# Tuning a minibinder against a Ferrovum nucleotidyltransferase domain protein

The target is a nucleotidyltransferase domain protein from the bacterium Ferrovum. Its binding site combines a helical surface, a short stretch of strand and neighboring loops that carry several acidic side chains.

Target sequence: MNTVELNAPTLIRKRIEANRIAQSTGRFDFAKNVAAPALAKAFNAKRVWLFGSTARNDATSDSDIDLLVEGGAGLTAKARLSLAYDVVCSLDGPCGCDVIILTENEIAEKAPISFIVLSVKLRRLRRRYKEKVLDLRLKFTV

The binder is a 66-residue miniprotein that meets this site with two helices and the loop between them.

Starting binder sequence: NRGGRPATPAERRRAVRNLERAQLNLIRARRRFRRLGPKHRRAKRDYYAALRDVGVAQLDVMDAFA

Co-folded model of the target and the binder:
Amino acid sequence: MNTVELNAPTLIRKRIEANRIAQSTGRFDFAKNVAAPALAKAFNAKRVWLFGSTARNDATSDSDIDLLVEGGAGLTAKARLSLAYDVVCSLDGPCGCDVIILTENEIAEKAPISFIVLSVKLRRLRRRYKEKVLDLRLKFTV
Amino acid sequence: NRGGRPATPAERRRAVRNLERAQLNLIRARRRFRRLGPKHRRAKRDYYAALRDVGVAQLDVMDAFA
């Protein structure tokens, strides 16, 4: 045993950290190798972006994978949602996928709006979400 | 479909009510999906249907308040 003493709070912290790494790695692998290619094919998309807790390496067992598909020109917003969720529902992943579909122009104009739209669904609650800018760090292409 | 005209107060209230209902259903479906696991086909289908319904309801609210 090195000089670091392990007690119940320390062991709990180390387990939490290890679990977050494992959850994020599994989600990233599924997003990159399975979900993004399937969505890119369905939308004939140039790019699929990973964001949220998986992209930040901060996923928990309760986290969904957050994906932005750059595409959907010529489809209504409702048709985009129907297609995206049909695709990801057919996949055998480690968790759920939450998918946003926006054209390149819409991404440029509306990156913060995706969280504004989400907070509108709960507007009468006293809860206030900090607006999150989409962190489009990880591009997946087909 | 309003054809571009402004929504009435009643249409706006209905859009908000529909969003609230969809959000409650999502909470129930997400809890069930997490409990039964990602390989449970019916729980997964219900969860994605709930996610879609919330997304549609959000778009309807945005349209009603545009």

All structures and binding effects described here are computed, and none are measured. Each candidate adds a mutation to the working design, meaning the best binder so far, and is compared with it. The starting binder is the first working design.

## Y47R

Binder Tyr47, on helix 2, rests against target Asp64 and hydrogen bonds to it. With arginine in its place, predicted affinity falls sharply.

Arg47 forms salt bridges with target Asp64 and Asp98 and touches Gly96, which looks like a sensible match of charges. The contacts do not explain the loss, though the rigid tyrosine ring may provide a fit that a flexible chain cannot. Tyr47 stays.

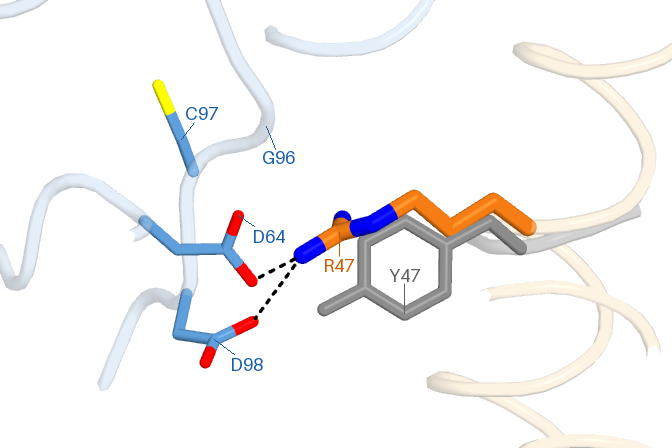
Y47R, with the old side chain in gray, the new one in orange, and target Asp64, Gly96, Cys97 and Asp98 in blue. Dashes in these pictures mark polar contacts in a single prediction; some don't hold up in repeat predictions, and the text doesn't count them.

## F33L

On helix 1, binder Phe33 lies against Cys95 and Gly96 in a target loop. Changing it to leucine brings a large fall in predicted affinity.

Leu33 makes no lasting contact, and the binder shifts. Binder Arg30 and Lys39 gain salt bridges to target Asp64 and Asp92, respectively, while binder Pro38 leaves target Pro94. A flat ring probably covers the exposed backbone around the glycine better than a shorter, branched side chain does.

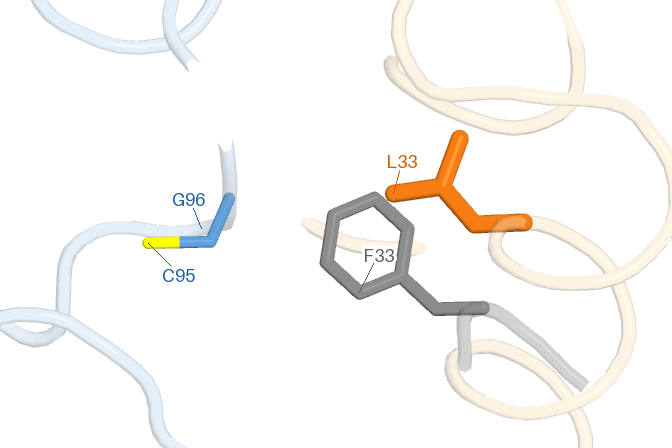
F33L beside target Cys95 and Gly96.

## L19I

Binder Leu19, on helix 1, has no consistent contact with the target. This candidate swaps it for its isomer isoleucine, and predicted affinity is essentially unchanged.

Ile19 only grazes target Leu125, so the position seems too peripheral for the branching to matter. The working design keeps leucine.

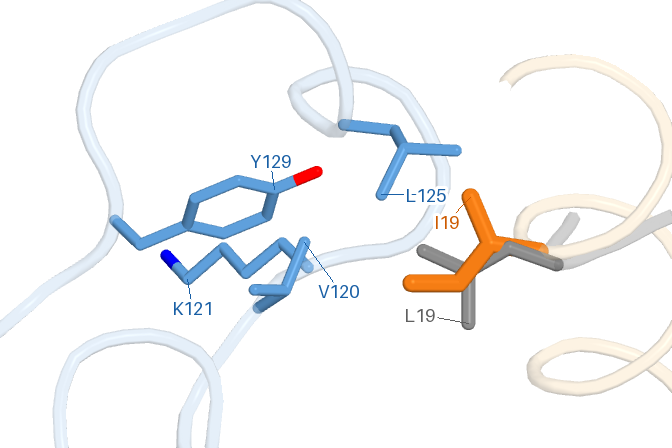
L19I with target Val120, Lys121, Leu125 and Tyr129.

## K44E

Lys44 on binder helix 2 hydrogen bonds to the backbone of target Cys89 and Leu91 and leans on Cys89. Glutamate reverses its charge, and predicted affinity falls steeply.

The candidate cannot be placed reliably on the target, so its contacts are unknown. Lysine can donate hydrogen bonds to backbone carbonyls, whereas a carboxylate cannot, and losing that ability is a likely cause.

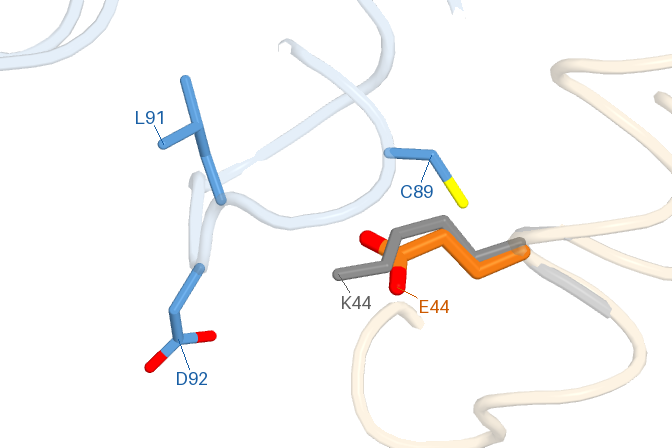
K44E laid onto the earlier design's pose, near target Cys89, Leu91 and Asp92.

## Q58L

Binder Gln58, on helix 2, just brushes target Leu118 and Lys121. When it becomes leucine, predicted affinity falls.

Leu58 settles against target Leu118, but elsewhere binder Tyr48 loses its contact with target Gly96. The hydrophobic gain at the edge may come at the expense of the fit at the center. Gln58 is retained.

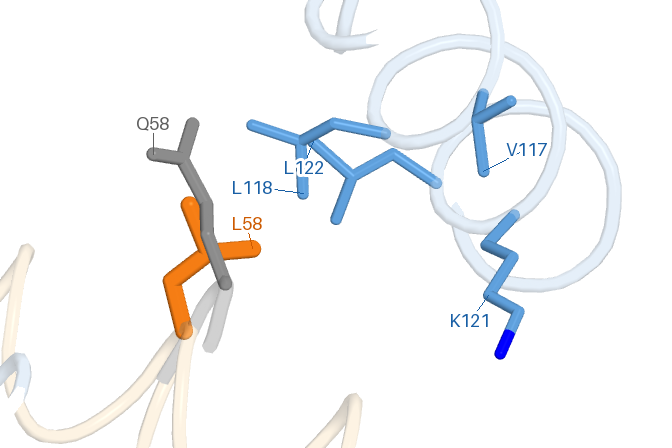
Q58L among target Val117, Leu118, Lys121 and Leu122.

## D60I

Asp60, also on binder helix 2, forms a salt bridge with target Lys78. Predicted affinity falls when isoleucine takes its place.

Ile60 finds no stable partner. Binder Arg30 and Arg34 pick up salt bridges to target Asp64, but these apparently do not make up for removing the negative charge beside Lys78. The mutation is set aside.

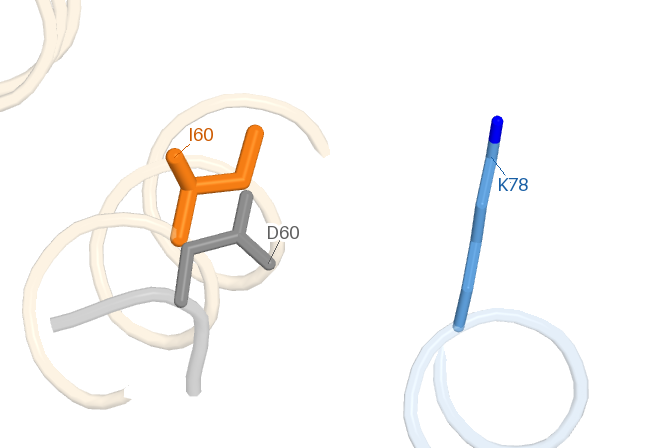
D60I next to target Lys78.

## Q23E

On helix 1, binder Gln23 sits against target Leu122. Glutamate keeps nearly the same shape while adding a charge, and predicted affinity holds about level.

Glu23 has no persistent target contact, and the binder moves somewhat. That suggests the contact with Leu122 contributes little. With nothing gained, the working design stays as it is.

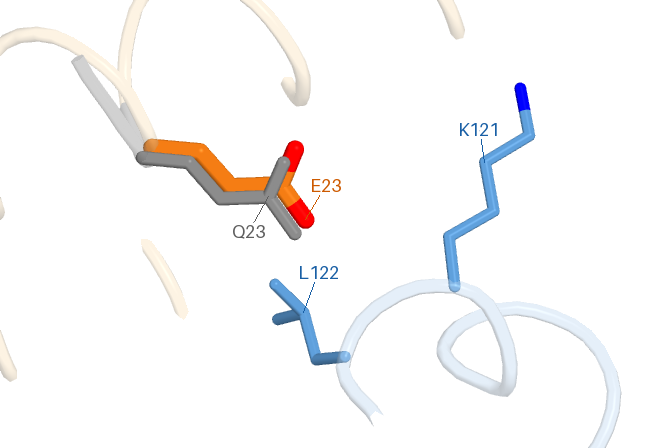
Q23E near target Lys121 and Leu122.

## Y48W

Binder Tyr48, on helix 2, nestles among target Tyr85, Val88, Cys89, Gly96 and Cys97, and hydrogen bonds to the Cys97 backbone. The candidate puts tryptophan here, and predicted affinity falls a long way.

No dependable binding arrangement emerges. Tryptophan is aromatic too, but it is bulkier and lacks the hydroxyl, so this pocket probably depends on tyrosine's particular shape and hydrogen bond.

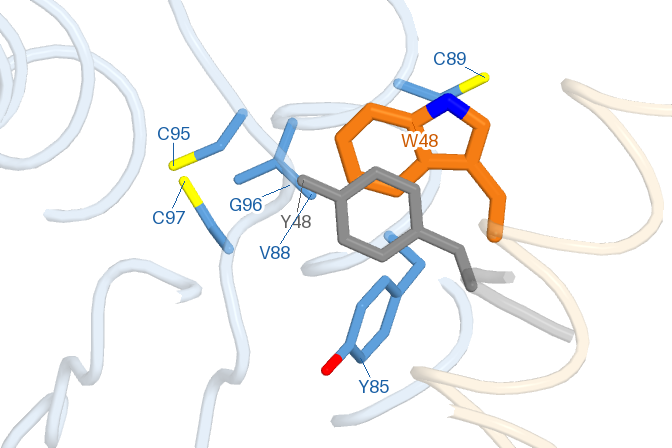
Y48W with target Tyr85, Val88, Cys89, Gly96 and Cys97.

## V56Y

Val56 on binder helix 2 touches target Lys78. With the larger tyrosine in this position, predicted affinity rises.

Tyr56 keeps the contact with Lys78, adds a hydrogen bond to its backbone and reaches target Leu81. The ring likely covers helix surface that valine is too short to reach, while also supplying a polar tip. V56Y joins the working design.

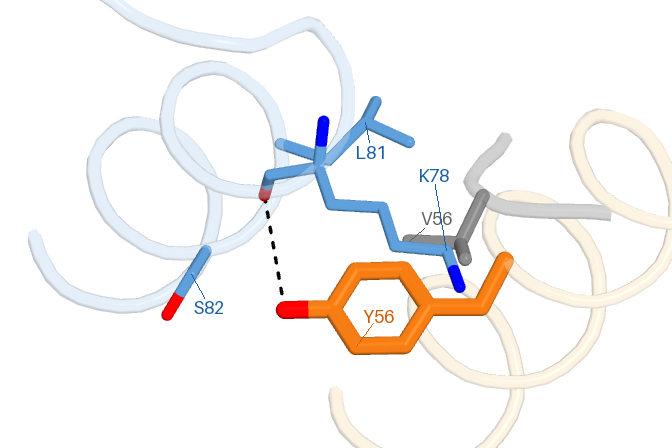
V56Y beside target Lys78, Leu81 and Ser82.

## Y47R in the V56Y background

Arginine again replaces binder Tyr47, which still contacts and hydrogen bonds to target Asp64. Compared with the updated working design, predicted affinity falls sharply.

This time the binder has no trustworthy placement. Seeing the loss in both backgrounds supports the idea that position 47 needs tyrosine's shape more than a charge complementary to the nearby aspartates.

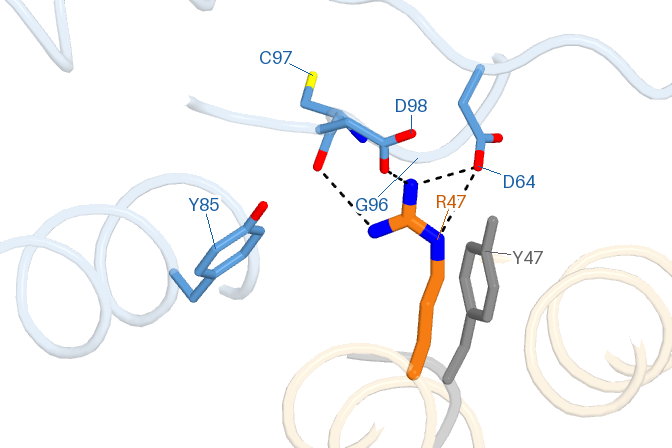
Y47R with target Asp64, Tyr85, Gly96, Cys97 and Asp98.

## K44F

This candidate gives phenylalanine the place of binder Lys44, the hydrogen bonding partner of the target backbone at Cys89 and Leu91. The result is a large fall in predicted affinity.

How the candidate would sit is uncertain. Phenylalanine and glutamate differ greatly, yet neither side chain can replace lysine's donor group, which points to the missing amine as the shared problem.

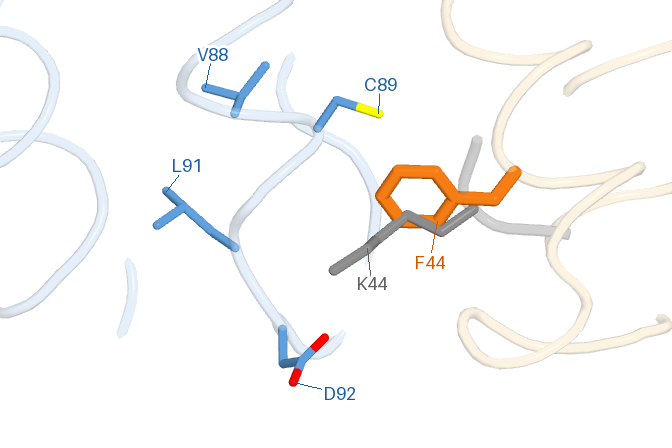
K44F near target Val88, Cys89, Leu91 and Asp92.

## R52Y

On helix 2, binder Arg52 lies against target Ser82 and forms a salt bridge with Asp86. Mutating it to tyrosine makes predicted affinity fall steeply.

The binder adopts a different pose, in which Tyr52 contacts target Ala77, Leu81 and Leu102 and hydrogen bonds to the Ile101 backbone. These contacts belong to a rearranged complex, so they do not simply add to the old interface. Arginine may help hold the original alignment, and it stays.

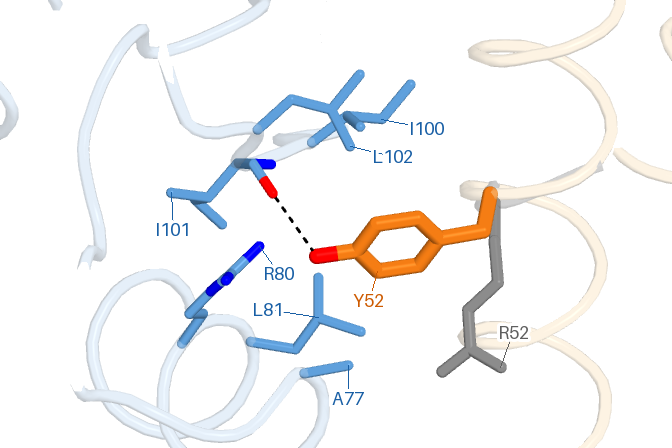
R52Y with the old binder laid onto the new pose, showing target Ala77, Leu81, Ile101 and Leu102.

## G55S

Binder Gly55, on helix 2, makes only glancing contact with target Leu81. Serine adds a small polar side chain, and predicted affinity falls far below that of the working design.

Ser55 presses on Leu81, while binder Arg34 and Lys39 gain salt bridges to target Asp64 and Asp92, respectively. These gains do not account for the result. One possibility is that the binder and target helices approach so closely here that even serine crowds them.

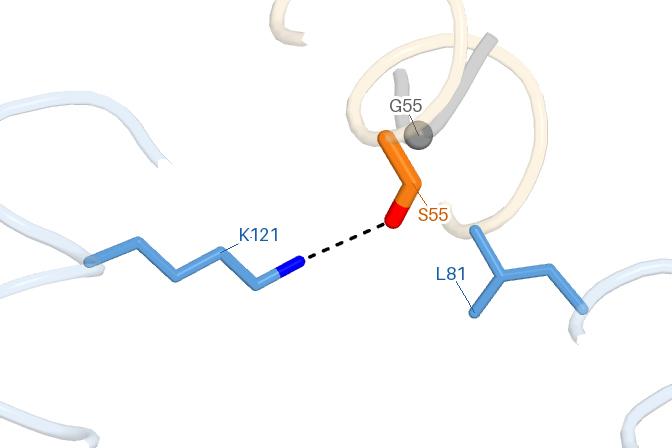
G55S with target Leu81 and Lys121.

## M62L

In the working design, Met62 near the end of helix 2 touches target Ile116, Val117 and Val120. Substituting leucine leaves predicted affinity about the same.

Leu62 keeps no regular contact, and the pose shifts. This hydrophobic patch therefore seems to add little to predicted binding. The mutation is not carried forward.

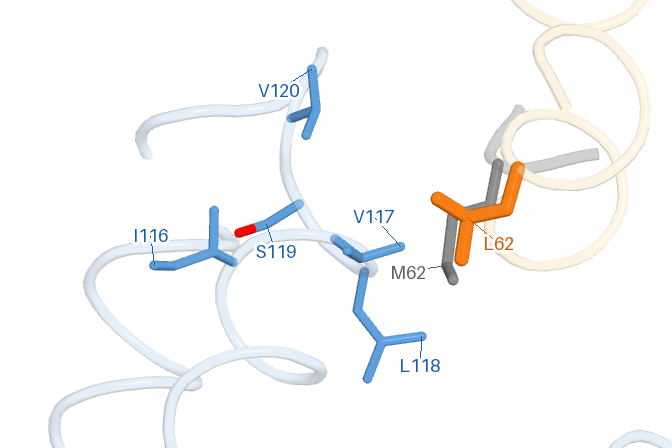
M62L alongside the target stretch from Ile116 to Val120.

## L19H

Back on helix 1, binder Leu19, which still lacks a steady partner, becomes histidine. Predicted affinity hardly moves.

His19 does reach target Leu125, but the contact brings no evident benefit. Together with the isoleucine result, this suggests a tolerant position at the margin of the interface. Leu19 remains.

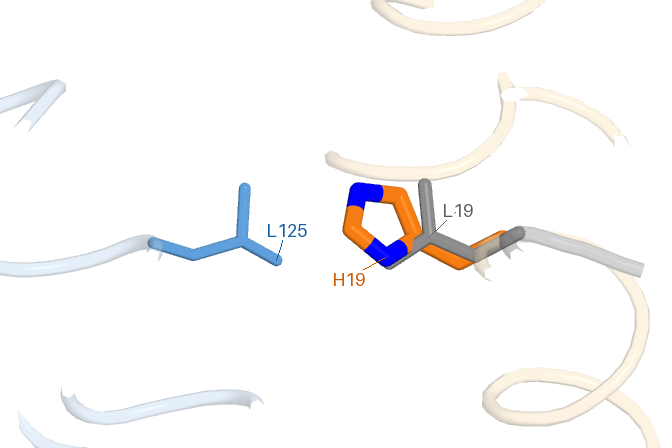
L19H next to target Leu125.

## F33L in the V56Y background

Leucine again replaces binder Phe33, whose ring covers target Cys95 and Gly96, now with Tyr56 present. Predicted affinity falls heavily.

Leu33 again fails to engage the target. Binder Tyr47 gains a contact with target Gly96, and binder Met62 loses one with target Val117. The repeat strengthens the inference that this loop needs the reach and flat face of the ring.

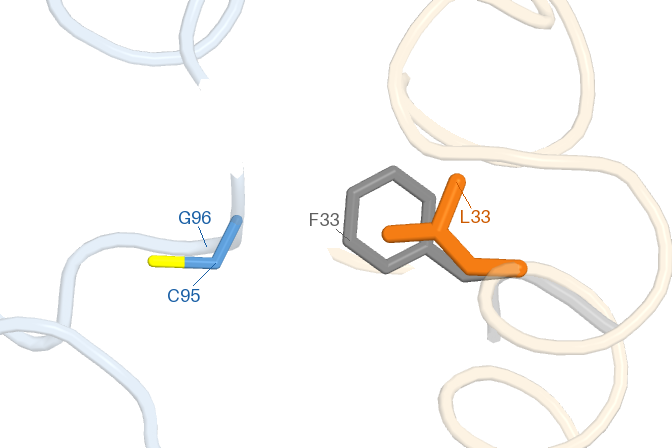
F33L in the V56Y background, with target Cys95 and Gly96.

## L51K

Binder Leu51, on helix 2, rests against target Tyr85. Lysine brings a positive charge to this hydrophobic position, and predicted affinity rises.

Lys51 preserves the Tyr85 contact and forms salt bridges with target Asp64 and Asp98. Its hydrocarbon stem probably stands in for leucine while its amine reaches the acids. Arg47 reaches the same aspartates in the first candidate, but Lys51 does so with Tyr47 still in place. The working design becomes L51K/V56Y.

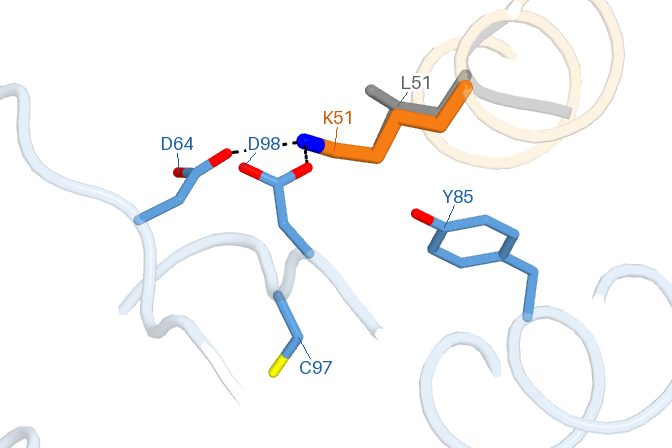
L51K among target Asp64, Tyr85, Cys97 and Asp98.

## Y48R

Binder Tyr48 still fills the space lined by target Tyr85, Val88, Cys89, Gly96 and Cys97, with its hydrogen bond to the Cys97 backbone. On changing it to arginine, predicted affinity falls drastically.

As with tryptophan, no reliable pose is found. Arginine offers length and hydrogen bond donors, but it likely cannot reproduce tyrosine's fit in this largely nonpolar pocket. Tyr48 is kept.

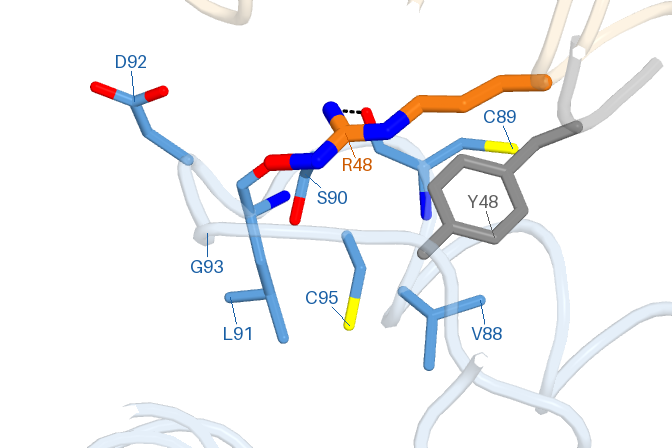
Y48R near target Val88, Cys89, Leu91, Asp92 and Cys95.

## The final design: L51K/V56Y

The best design overall is L51K/V56Y. Its predicted affinity is far above that of the starting binder, and its interface is modelled with confidence.

Final binder sequence: NRGGRPATPAERRRAVRNLERAQLNLIRARRRFRRLGPKHRRAKRDYYAAKRDVGYAQLDVMDAFA

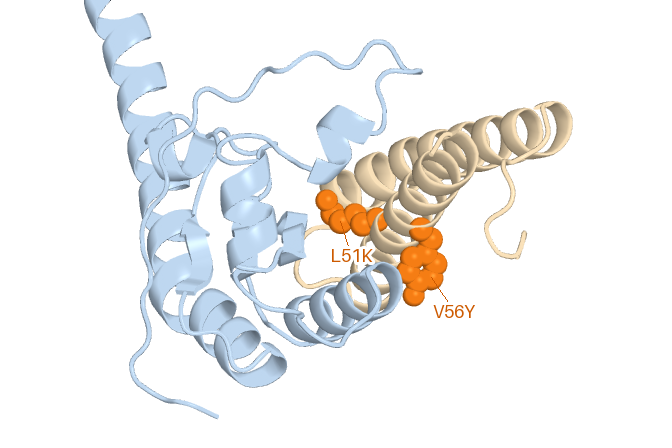
The whole final complex, with the target in pale blue, the binder in pale orange and the L51K/V56Y side chains as orange spheres.

## What this target wants from a binder

The predictions favor an interface carried mainly by binder helix 2, with aromatic side chains in specific places. Tyrosine at 48 fits between the target helix bearing Tyr85 and the backbone around Cys97. Tyrosine at 47 meets target Asp64, and tyrosine at 56 spans target Lys78 and Leu81. Each combines packing with a hydrogen bond. From helix 1, phenylalanine at 33 covers the target loop at Cys95 and Gly96.

Charge is favored where it suits the local geometry: lysine at binder position 44 for the target backbone at Cys89 and Leu91, lysine at 51 for target Asp64 and Asp98, and aspartate at 60 for target Lys78. Arginine is preferred over tyrosine at 52, although in the final model it touches target Ser82 without the earlier salt bridge to Asp86. Binder Arg34, Pro38 and Leu59 also contact the target, but no candidate tests them.

The predictions argue against replacing binder Phe33, Lys44, Tyr47 or Tyr48, enlarging Gly55 even to serine, or trading the polar residues at 58 and 60 for branched hydrophobic ones. The mutations tried at 19, 23 and 62 make little difference. New salt bridges alone are a poor guide, since several candidates gain them while losing predicted affinity. The favored mutations keep a residue's existing contact and extend from it to a nearby partner.